# Fitting an antibody to a bacterial pathogenicity locus protein

How can one binding surface suit bulky tryptophans, exposed backbone and charged side chains all at once? This site on a bacterial pathogenicity locus protein offers all three. A binder has to cover the nonpolar groups without stripping water from polar ones that it cannot supply with new partners.

Target sequence: MFFMKALEKHKTFTQIPTIGPSLAQDLIDLGFIDIHQLKGKDPQKLYDQFCKLKKQKVDRCVLYAFRLVVYFASHKKKDPKKLKWWAFKD

Starting antibody Fv: VH: EVQLQQSGPELEKPGASVKISCMASGYTFTIYPMNWVKQSNGKSLEWIGNILSFNDNIRYNQKFKDKATLTVDKSSSTAYMQLKSLTSEDSAVYYCARDLGPRIFDIVMEYWGQGTSVTVSS VL: DIVMTQSPATLSVTPGDRVSLSCRASQSVRSFLHWYQQKSHESPRLLIKYASQTGIPSRFSGSGSGSDFTLSINSVEPEDVGVYYCQNGYSLITTFGSGTKLEIK

A model of the two together, with the target as the first chain:
């Protein structure tokens, strides 16, 4: 009931392969409730905001995940080989 | 069919090092994080860290960053944990545990090795 | 680090009892709370993930969100003897509770 509604708000983000519920909640905490709000956003700025939210410098793989999420939000046609966070590694 | 086979018991002197192995089978080793967990006194569980073998991404619990070193050998699908400068407080059972999926967070330890006992004589 | 507090430390029960095990987090972990069962001389086993899913066997169920969580066993069987751990799956560093030992009177 209420649990089902909570899962629904994560679904806009967890539809992306390799993006889990925890990172989806972190995006919500950063003020994003829908994947389309990430279109055109700067992944580095998202990473910086995330580090500020967590009050520490987090693992760089989180930046790769933000690159994936922004890529997903910004492209209608998606390359299947890019639907994993490690595809956005430097 | 997922299996995690750990190396056998270790008996060591204070100050020594030990390297524990965890050989994985039944899944694609490189895309699942491997977690390591310490169990002290047959009860207390502590997460040591994890490693994603695909890109050698390693995360440590700060308590263990100067004690443990996590590595992998992709060709043998084996994860390793080295413990250095052993003391009696390192006497414990150590588990490897595969994560639920290739996600950065959301640590859910779905499959566990049988455990490796480390005894440090004092 | 998020401290996970489990109570009681030991719970002595009779087969068929309905029991509840408590887990409290020092900070909100939302729904990212997992339960493990460890029987004597065995490795821990994932029992429930994401707080409120039904376990296997189905007599195990989880509830709660935020910082207060409960594992329920609706009819304890002798094979359920063991230690039950909760795990914070939310933060960058995961932590476990101290465990609740379930034993048969």
């Amino acid at each position: 009931m209420f649990f089902m509604k909570a899962l629904e708000k994560h679904k806009t983000f967890t539809q992306i392969p390799t993006i889990g519920p925890s990172l989806a909640q972190d995006l919500i905490d950063l003020g994003f409730i829908d994947i389309h709000q990430l279109k055109g956003k700067d992944p580095q700025k998202l990473y910086d905001q995330f580090c500020k939210l967590k009050k520490q410098k987090v693992d760089r793989c989180v930046l790769y995940a933000f690159r994936l999420v922004v890529y997903f939000a910004s492209h209608k046609k998606k390359d299947p080989k890019k639907l994993k966070w490690w595809a956005f590694k430097d | 069919e997922v299996q995690l086979q750990q190396s056998g018991p270790e008996l060591e002197k204070p100050g020594a090092s030990v390297k524990i192995s965890c050989m994985a089978s039944g899944y694609t080793f490189t895309i699942y994080p491997m977690n390591w967990v310490k169990q002290s006194n047959g009860k207390s569980l502590e997460w040591i860290g994890n490693i994603l073998s695909f890109n050698d991404n390693i995360r440590y619990n700060q308590k263990f960053k100067d004690k443990a070193t996590l590595t992998v050998d992709k060709s043998s699908s084996t994860a390793y944990m080295q413990l250095k400068s052993l003391t009696s407080e390192d006497s414990a059972v150590y588990y490897c545990a595969r994560d639920l999926g290739p996600r950065i967070f959301d640590i859910v330890m779905e499959y566990w090795g049988q455990g490796t006992s480390v005894t440090v004589s004092s | 680090d998020i401290v996970m507090t489990q109570s009681p430390a030991t719970l002595s029960v009779t087969p068929g009892d309905r029991v509840s095990l408590s887990c409290r987090a020092s900070q909100s972990v939302r729904s990212f709370l997992h339960w493990y069962q460890q029987k004597s001389h065995e490795s821990p086993r994932l029992l429930i993930k994401y707080a409120s899913q039904t376990g296997i066997p189905s007599r195990f169920s989880g509830s709660g969100s935020g910082s207060d969580f409960t594992l329920s066993i609706n009819s304890v069987e002798p094979e359920d003897v063991g230690v039950y751990y909760c795990q914070n799956g939310y933060s960058l560093i995961t932590t476990f509770g101290s465990g609740t030992k379930l034993e048969i009177k």

All structures and outcomes here are computed, and none comes from a laboratory measurement. Antibody residues are labelled heavy or light, and the others belong to the target. Numbering runs sequentially along each chain. Each round is compared with the working design, the best one so far.

## 1. Heavy Pro102Tyr

Heavy Pro102Tyr, in CDR-H3, is expected to hurt. The proline rests against target Trp86 while its backbone hydrogen-bonds to Trp85. With tyrosine, no reliable binding arrangement emerges. Proline restricts the backbone, so its loss may loosen the loop, and it stays.

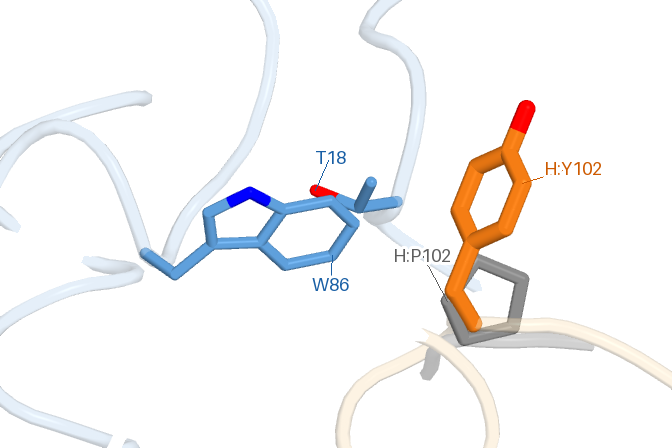
Heavy Pro102Tyr near target Thr18 and Trp86, with the old side chain gray, the new one orange and target residues blue. Dashes in these pictures mark polar contacts in a single prediction; only those that persist from model to model count as bonds in the text.

## 2. Heavy Asp106Tyr and light Ser52Tyr

Together, heavy Asp106Tyr and light Ser52Tyr have a strongly negative predicted effect. The CDR-H3 aspartate lies against target Gly20, Pro21 and Ser22 and hydrogen-bonds to the Ser22 backbone, while the CDR-L2 serine only grazes Phe3. The variant cannot be placed with confidence and is dropped, with neither replacement singled out.

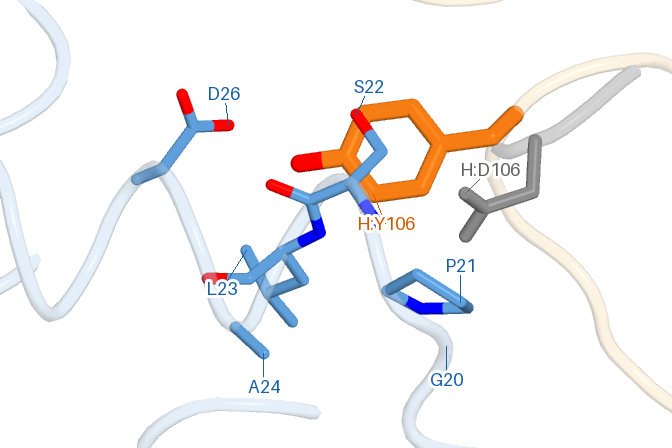
Heavy Asp106Tyr laid onto the earlier pose, near target Gly20, Pro21 and Ser22.

## 3. Heavy Pro102Phe

For heavy Pro102Phe, the predicted effect is negative. Phenylalanine preserves the backbone bond to target Trp85 and the contact with Trp86, and also reaches Thr18. Since both aromatic replacements fall short, proline's hold on loop shape probably matters more than added surface. Proline remains.

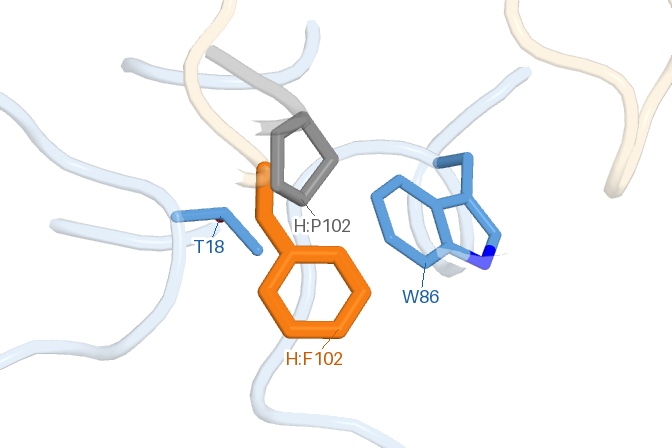
Heavy Pro102Phe beside target Thr18 and Trp86.

## 4. Heavy Asp106Thr

Heavy Asp106Thr is expected to hurt badly. Aspartate fits against the target backbone at Ser22, whereas the threonine variant has no dependable pose. Threonine removes the charge and branches close to the main chain, and either could disturb that fit. Aspartate is retained.

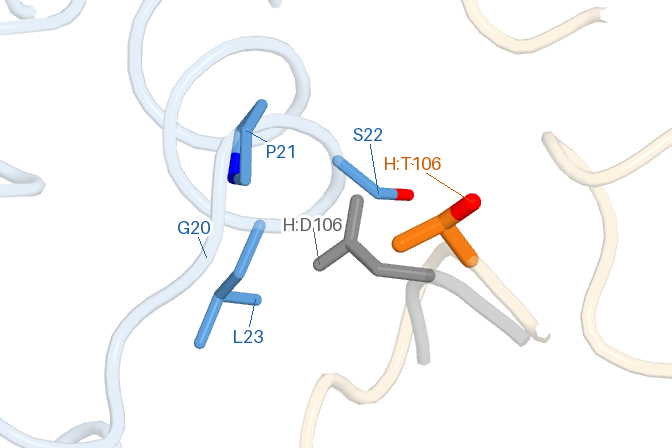
Heavy Asp106Thr laid onto the earlier pose, near target Gly20 through Leu23.

## 5. Heavy Phe105His

Heavy Phe105His is expected to help. The CDR-H3 phenylalanine touches target Phe50 and Val62. Histidine keeps both contacts and adds a hydrogen bond to Asp26 and a backbone bond to Ser22, suggesting that a smaller, polar ring suits this boundary between nonpolar and acidic groups.

Elsewhere, heavy Phe54 gains Tyr64 and Lys89 as neighbours and heavy Asn55 bonds to Asp59, while heavy Leu52 and heavy Asp106 lose some packing. Histidine enters the working design.

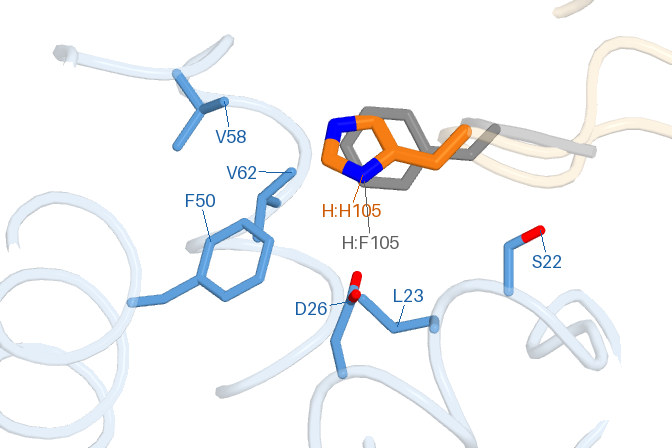
Heavy Phe105His among target Ser22, Asp26, Phe50 and Val62.

## 6. Heavy Ile104Met

Heavy Ile104Met is predicted to make little difference. Both of these nonpolar side chains reach from CDR-H3 to target Cys61, Val62 and Trp85. Heavy His105 loses its bond to Asp26 without evident net cost, so that bond may not be essential. Isoleucine stays.

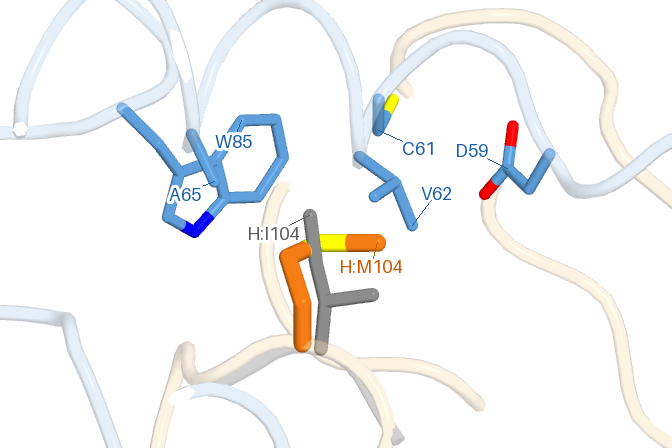
Heavy Ile104Met with target Cys61, Val62 and Trp85.

## 7. Light Arg30His and light Ser31Ala

The predicted effect of light Arg30His with light Ser31Ala, both in CDR-L1, is positive. Histidine keeps arginine's contact with target Gln25 but gives up its salt bridge to Asp29. Alanine brushes Ala6 and Leu7, where serine brushed only Ala6, and heavy Asp106 regains Gly20. These contacts do not clearly explain the gain, although exposed salt bridges often contribute little. Both replacements are carried forward.

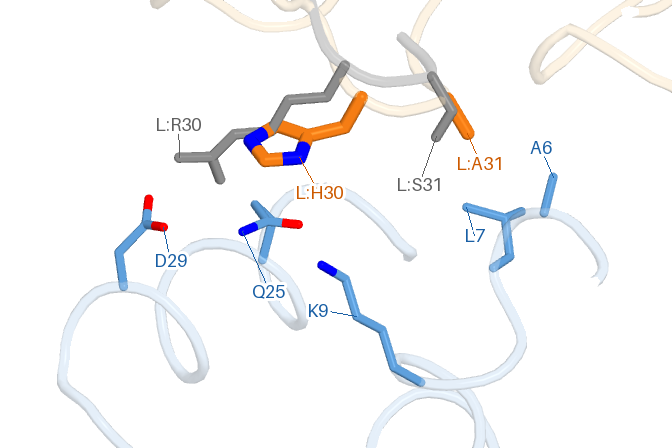
Light Arg30His and light Ser31Ala near target Ala6, Leu7, Gln25 and Asp29.

## 8. Heavy Leu52Met and light Tyr50His

Combining heavy Leu52Met with light Tyr50His is expected to hurt greatly. In the working design, the CDR-H2 leucine meets target Cys61, and the CDR-L2 tyrosine covers Leu7 and Pro21. The variant has no trustworthy placement and is set aside. Disturbed nonpolar packing at either spot could be responsible.

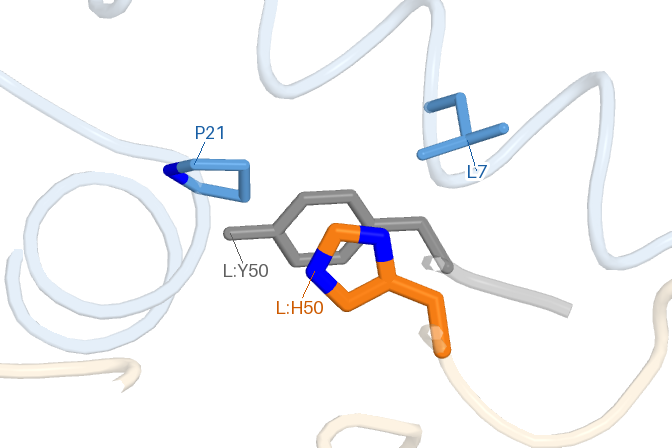
Light Tyr50His beside target Leu7 and Pro21.

## 9. Heavy His105Tyr

Heavy His105Tyr has a large negative predicted effect. Tyrosine still hydrogen-bonds to target Asp26 and touches Ser22, but loses the backbone bond to Ser22 and the packing against Phe50 and Val62. Contacts also change in other loops. Reaching Asp26 is evidently not enough, and histidine, which stays, probably fits better because it is compact.

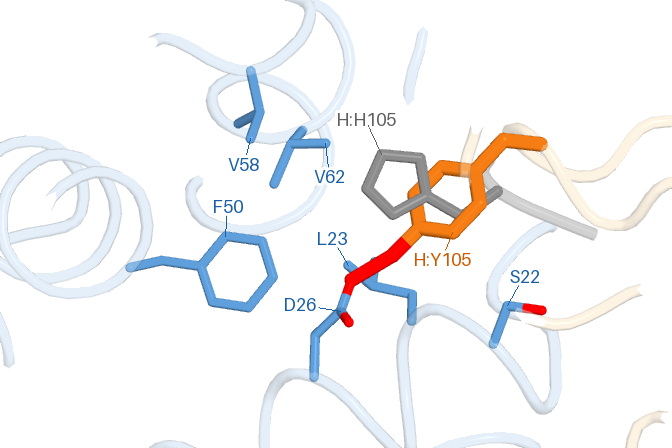
Heavy His105Tyr among target Ser22, Asp26, Phe50 and Val62.

## 10. Light Phe32Arg

Light Phe32Arg is expected to hurt severely. The CDR-L1 ring lies across target His10, Pro21, Ser22 and Gln25. Arginine keeps only Gln25 of these, forms salt bridges with Asp26 and Asp29, and approaches the positive Lys54 as the antibody shifts. Lost packing and charge repulsion plausibly outweigh the new bridges. Phenylalanine is kept.

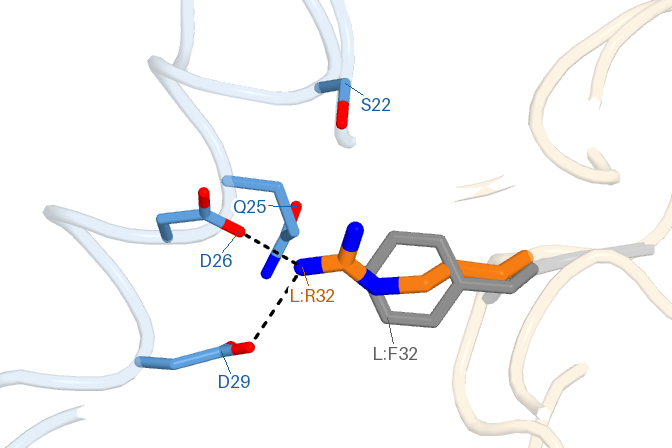
Light Phe32Arg near target Gln25, Asp26 and Asp29, with the old binder laid onto the new pose.

## 11. Heavy Arg103Tyr

With heavy Arg103Tyr, the predicted effect is positive. The CDR-H3 arginine contacts target Thr18 and Gly20, and tyrosine adds Ile19. A flat ring may cover this uncharged loop better than a flexible cation does. The replacement joins the working design, even though heavy His105 loses its Val62 contact and its backbone bond to Ser22, and light Phe32 leaves His10.

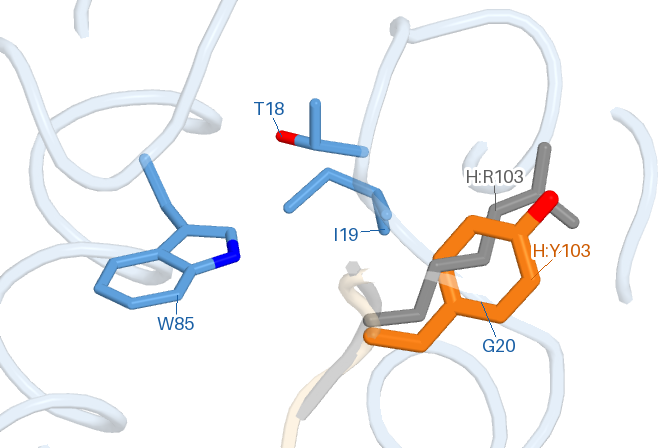
Heavy Arg103Tyr alongside target Thr18, Ile19 and Gly20.

## 12. Heavy Leu52Ile and light Leu92Pro

Heavy Leu52Ile plus light Leu92Pro is expected to hurt a great deal. The isoleucine meets target Trp85 instead of Cys61. In CDR-L3, leucine leans on Lys54 and Gln56, whereas proline makes no lasting contact. Heavy Arg59 gains a salt bridge to target Asp59, but heavy Asn55 loses its bond there and heavy Phe54 leaves Cys61 and Tyr64. Either replacement could cause the decline, and neither is kept.

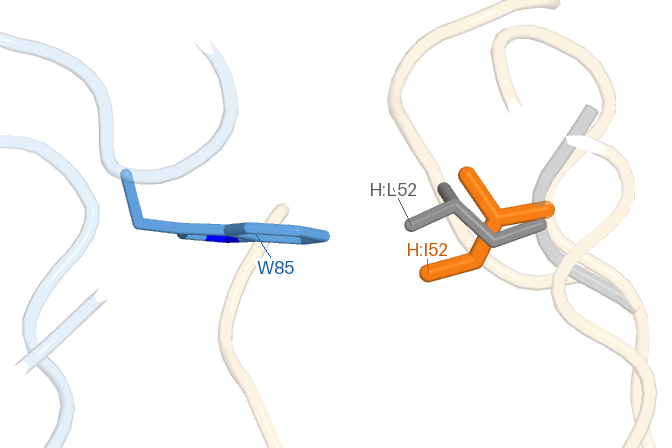
Heavy Leu52Ile near target Trp85, with the old binder laid onto the new pose.

## 13. Heavy Asp106Ser and light Gly89Arg

Heavy Asp106Ser with light Gly89Arg leaves predicted binding about the same. Serine only skims target Ser22, giving up aspartate's hydrogen bonds to it. The CDR-L3 arginine grazes Ser22, as glycine did, and also Asp26. Heavy His105 recovers its backbone bond to Ser22, while light Tyr90 loses a bond to Asp29.

Aspartate is thus dispensable in this combination, hinting that threonine's trouble is shape, though the arginine may be compensating here. The working design is unchanged.

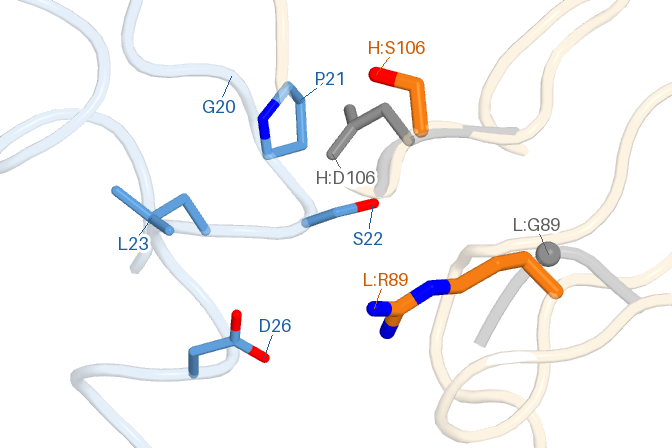
Heavy Asp106Ser and light Gly89Arg near target Gly20, Ser22 and Asp26.

## 14. Heavy Ile104Tyr

The predicted effect of heavy Ile104Tyr is strongly negative. Tyrosine retains target Cys61, Val62 and Trp85 and adds Asp59, so the contacts alone do not explain the loss. Given that flexible methionine is tolerated, a rigid ring with a polar tip may fit poorly. Isoleucine remains.

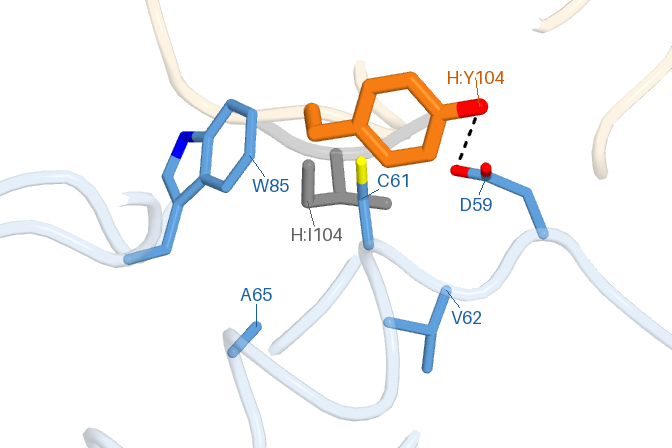
Heavy Ile104Tyr among target Asp59, Cys61, Val62 and Trp85.

## 15. Heavy Phe54Tyr

Heavy Phe54Tyr, in CDR-H2, is expected to hurt. Phenylalanine nestles among target Cys61, Tyr64, Trp85, Trp86 and Lys89. Tyrosine gains a hydrogen bond to the Trp86 backbone but loses Cys61 and Tyr64. Accommodating the hydroxyl seems to cost more in packing than the bond returns, and phenylalanine stays.

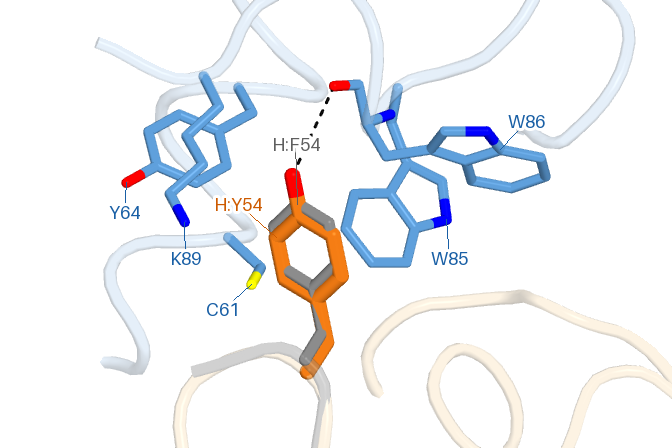
Heavy Phe54Tyr with target Cys61, Tyr64, Trp85, Trp86 and Lys89.

## 16. Heavy Ile104Val and light Phe32Tyr

Pairing heavy Ile104Val with light Phe32Tyr has a large negative predicted effect. The antibody shifts, and valine keeps target Val62 but trades Cys61 and Trp85 for Leu23 and Ala65. Tyrosine keeps Gln25, leaves Pro21 and Ser22, and hydrogen-bonds to Asp26 and Asp29. This resembles round 10, but the two replacements cannot be judged separately. Both are discarded.

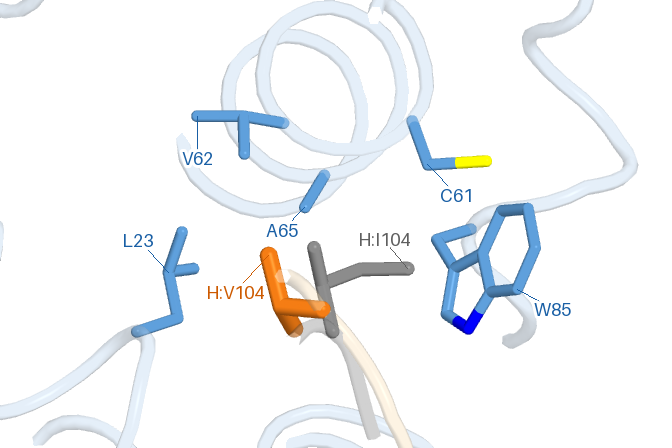
Heavy Ile104Val among target Leu23, Cys61, Val62, Ala65 and Trp85.

## 17. Heavy Ile31Leu

Heavy Ile31Leu is expected to hurt. Both isomers reach from CDR-H1 to target Trp86, so the contacts leave the difference unexplained. Isoleucine is retained.

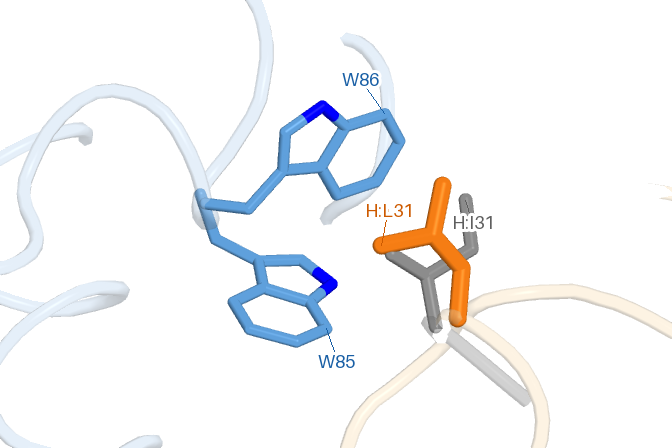
Heavy Ile31Leu beside target Trp85 and Trp86.

## The resulting design

The best design carries heavy Phe105His, heavy Arg103Tyr, light Arg30His and light Ser31Ala. Its predicted binding is far better than that of the starting antibody, and its interface is modelled with confidence.

Final sequence: VH: EVQLQQSGPELEKPGASVKISCMASGYTFTIYPMNWVKQSNGKSLEWIGNILSFNDNIRYNQKFKDKATLTVDKSSSTAYMQLKSLTSEDSAVYYCARDLGPYIHDIVMEYWGQGTSVTVSS VL: DIVMTQSPATLSVTPGDRVSLSCRASQSVHAFLHWYQQKSHESPRLLIKYASQTGIPSRFSGSGSGSDFTLSINSVEPEDVGVYYCQNGYSLITTFGSGTKLEIK

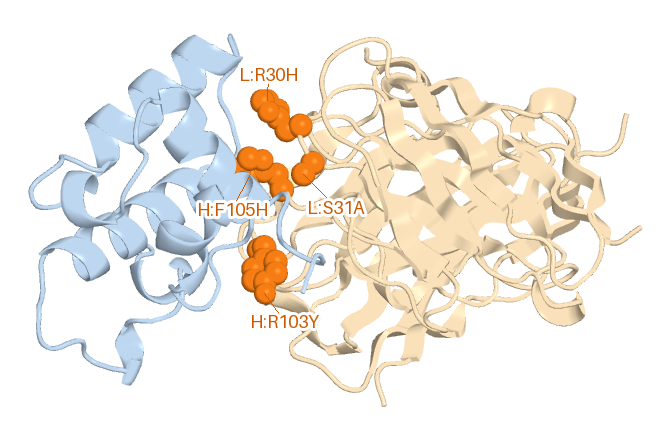
The whole final complex, with the target pale blue, the binder pale orange and side chains that differ from the start as orange spheres.

## What this target wants

Around target Cys61, Val62, Trp85 and Trp86, the predictions favor closely fitted nonpolar side chains: heavy Ile31, heavy Phe54, heavy Pro102, and isoleucine or methionine at heavy 104. From target Thr18 to Gln25, they favor aromatic cover by heavy Tyr103 and light Phe32, with light Tyr50 alongside. Light His30 and light Ala31 are favored as a pair.

Near target Ser22 and Asp26, the preference is for compact polar residues: histidine at heavy 105 and aspartate at heavy 106, where serine is tolerated together with light Arg89.

The predictions argue against aromatic rings at heavy 102, threonine at heavy 106, arginine at light 32, and tyrosine at heavy 54, 104 or 105. On this surface, a new hydrogen bond or salt bridge is seldom expected to pay if the side chain must give up its packing to make it.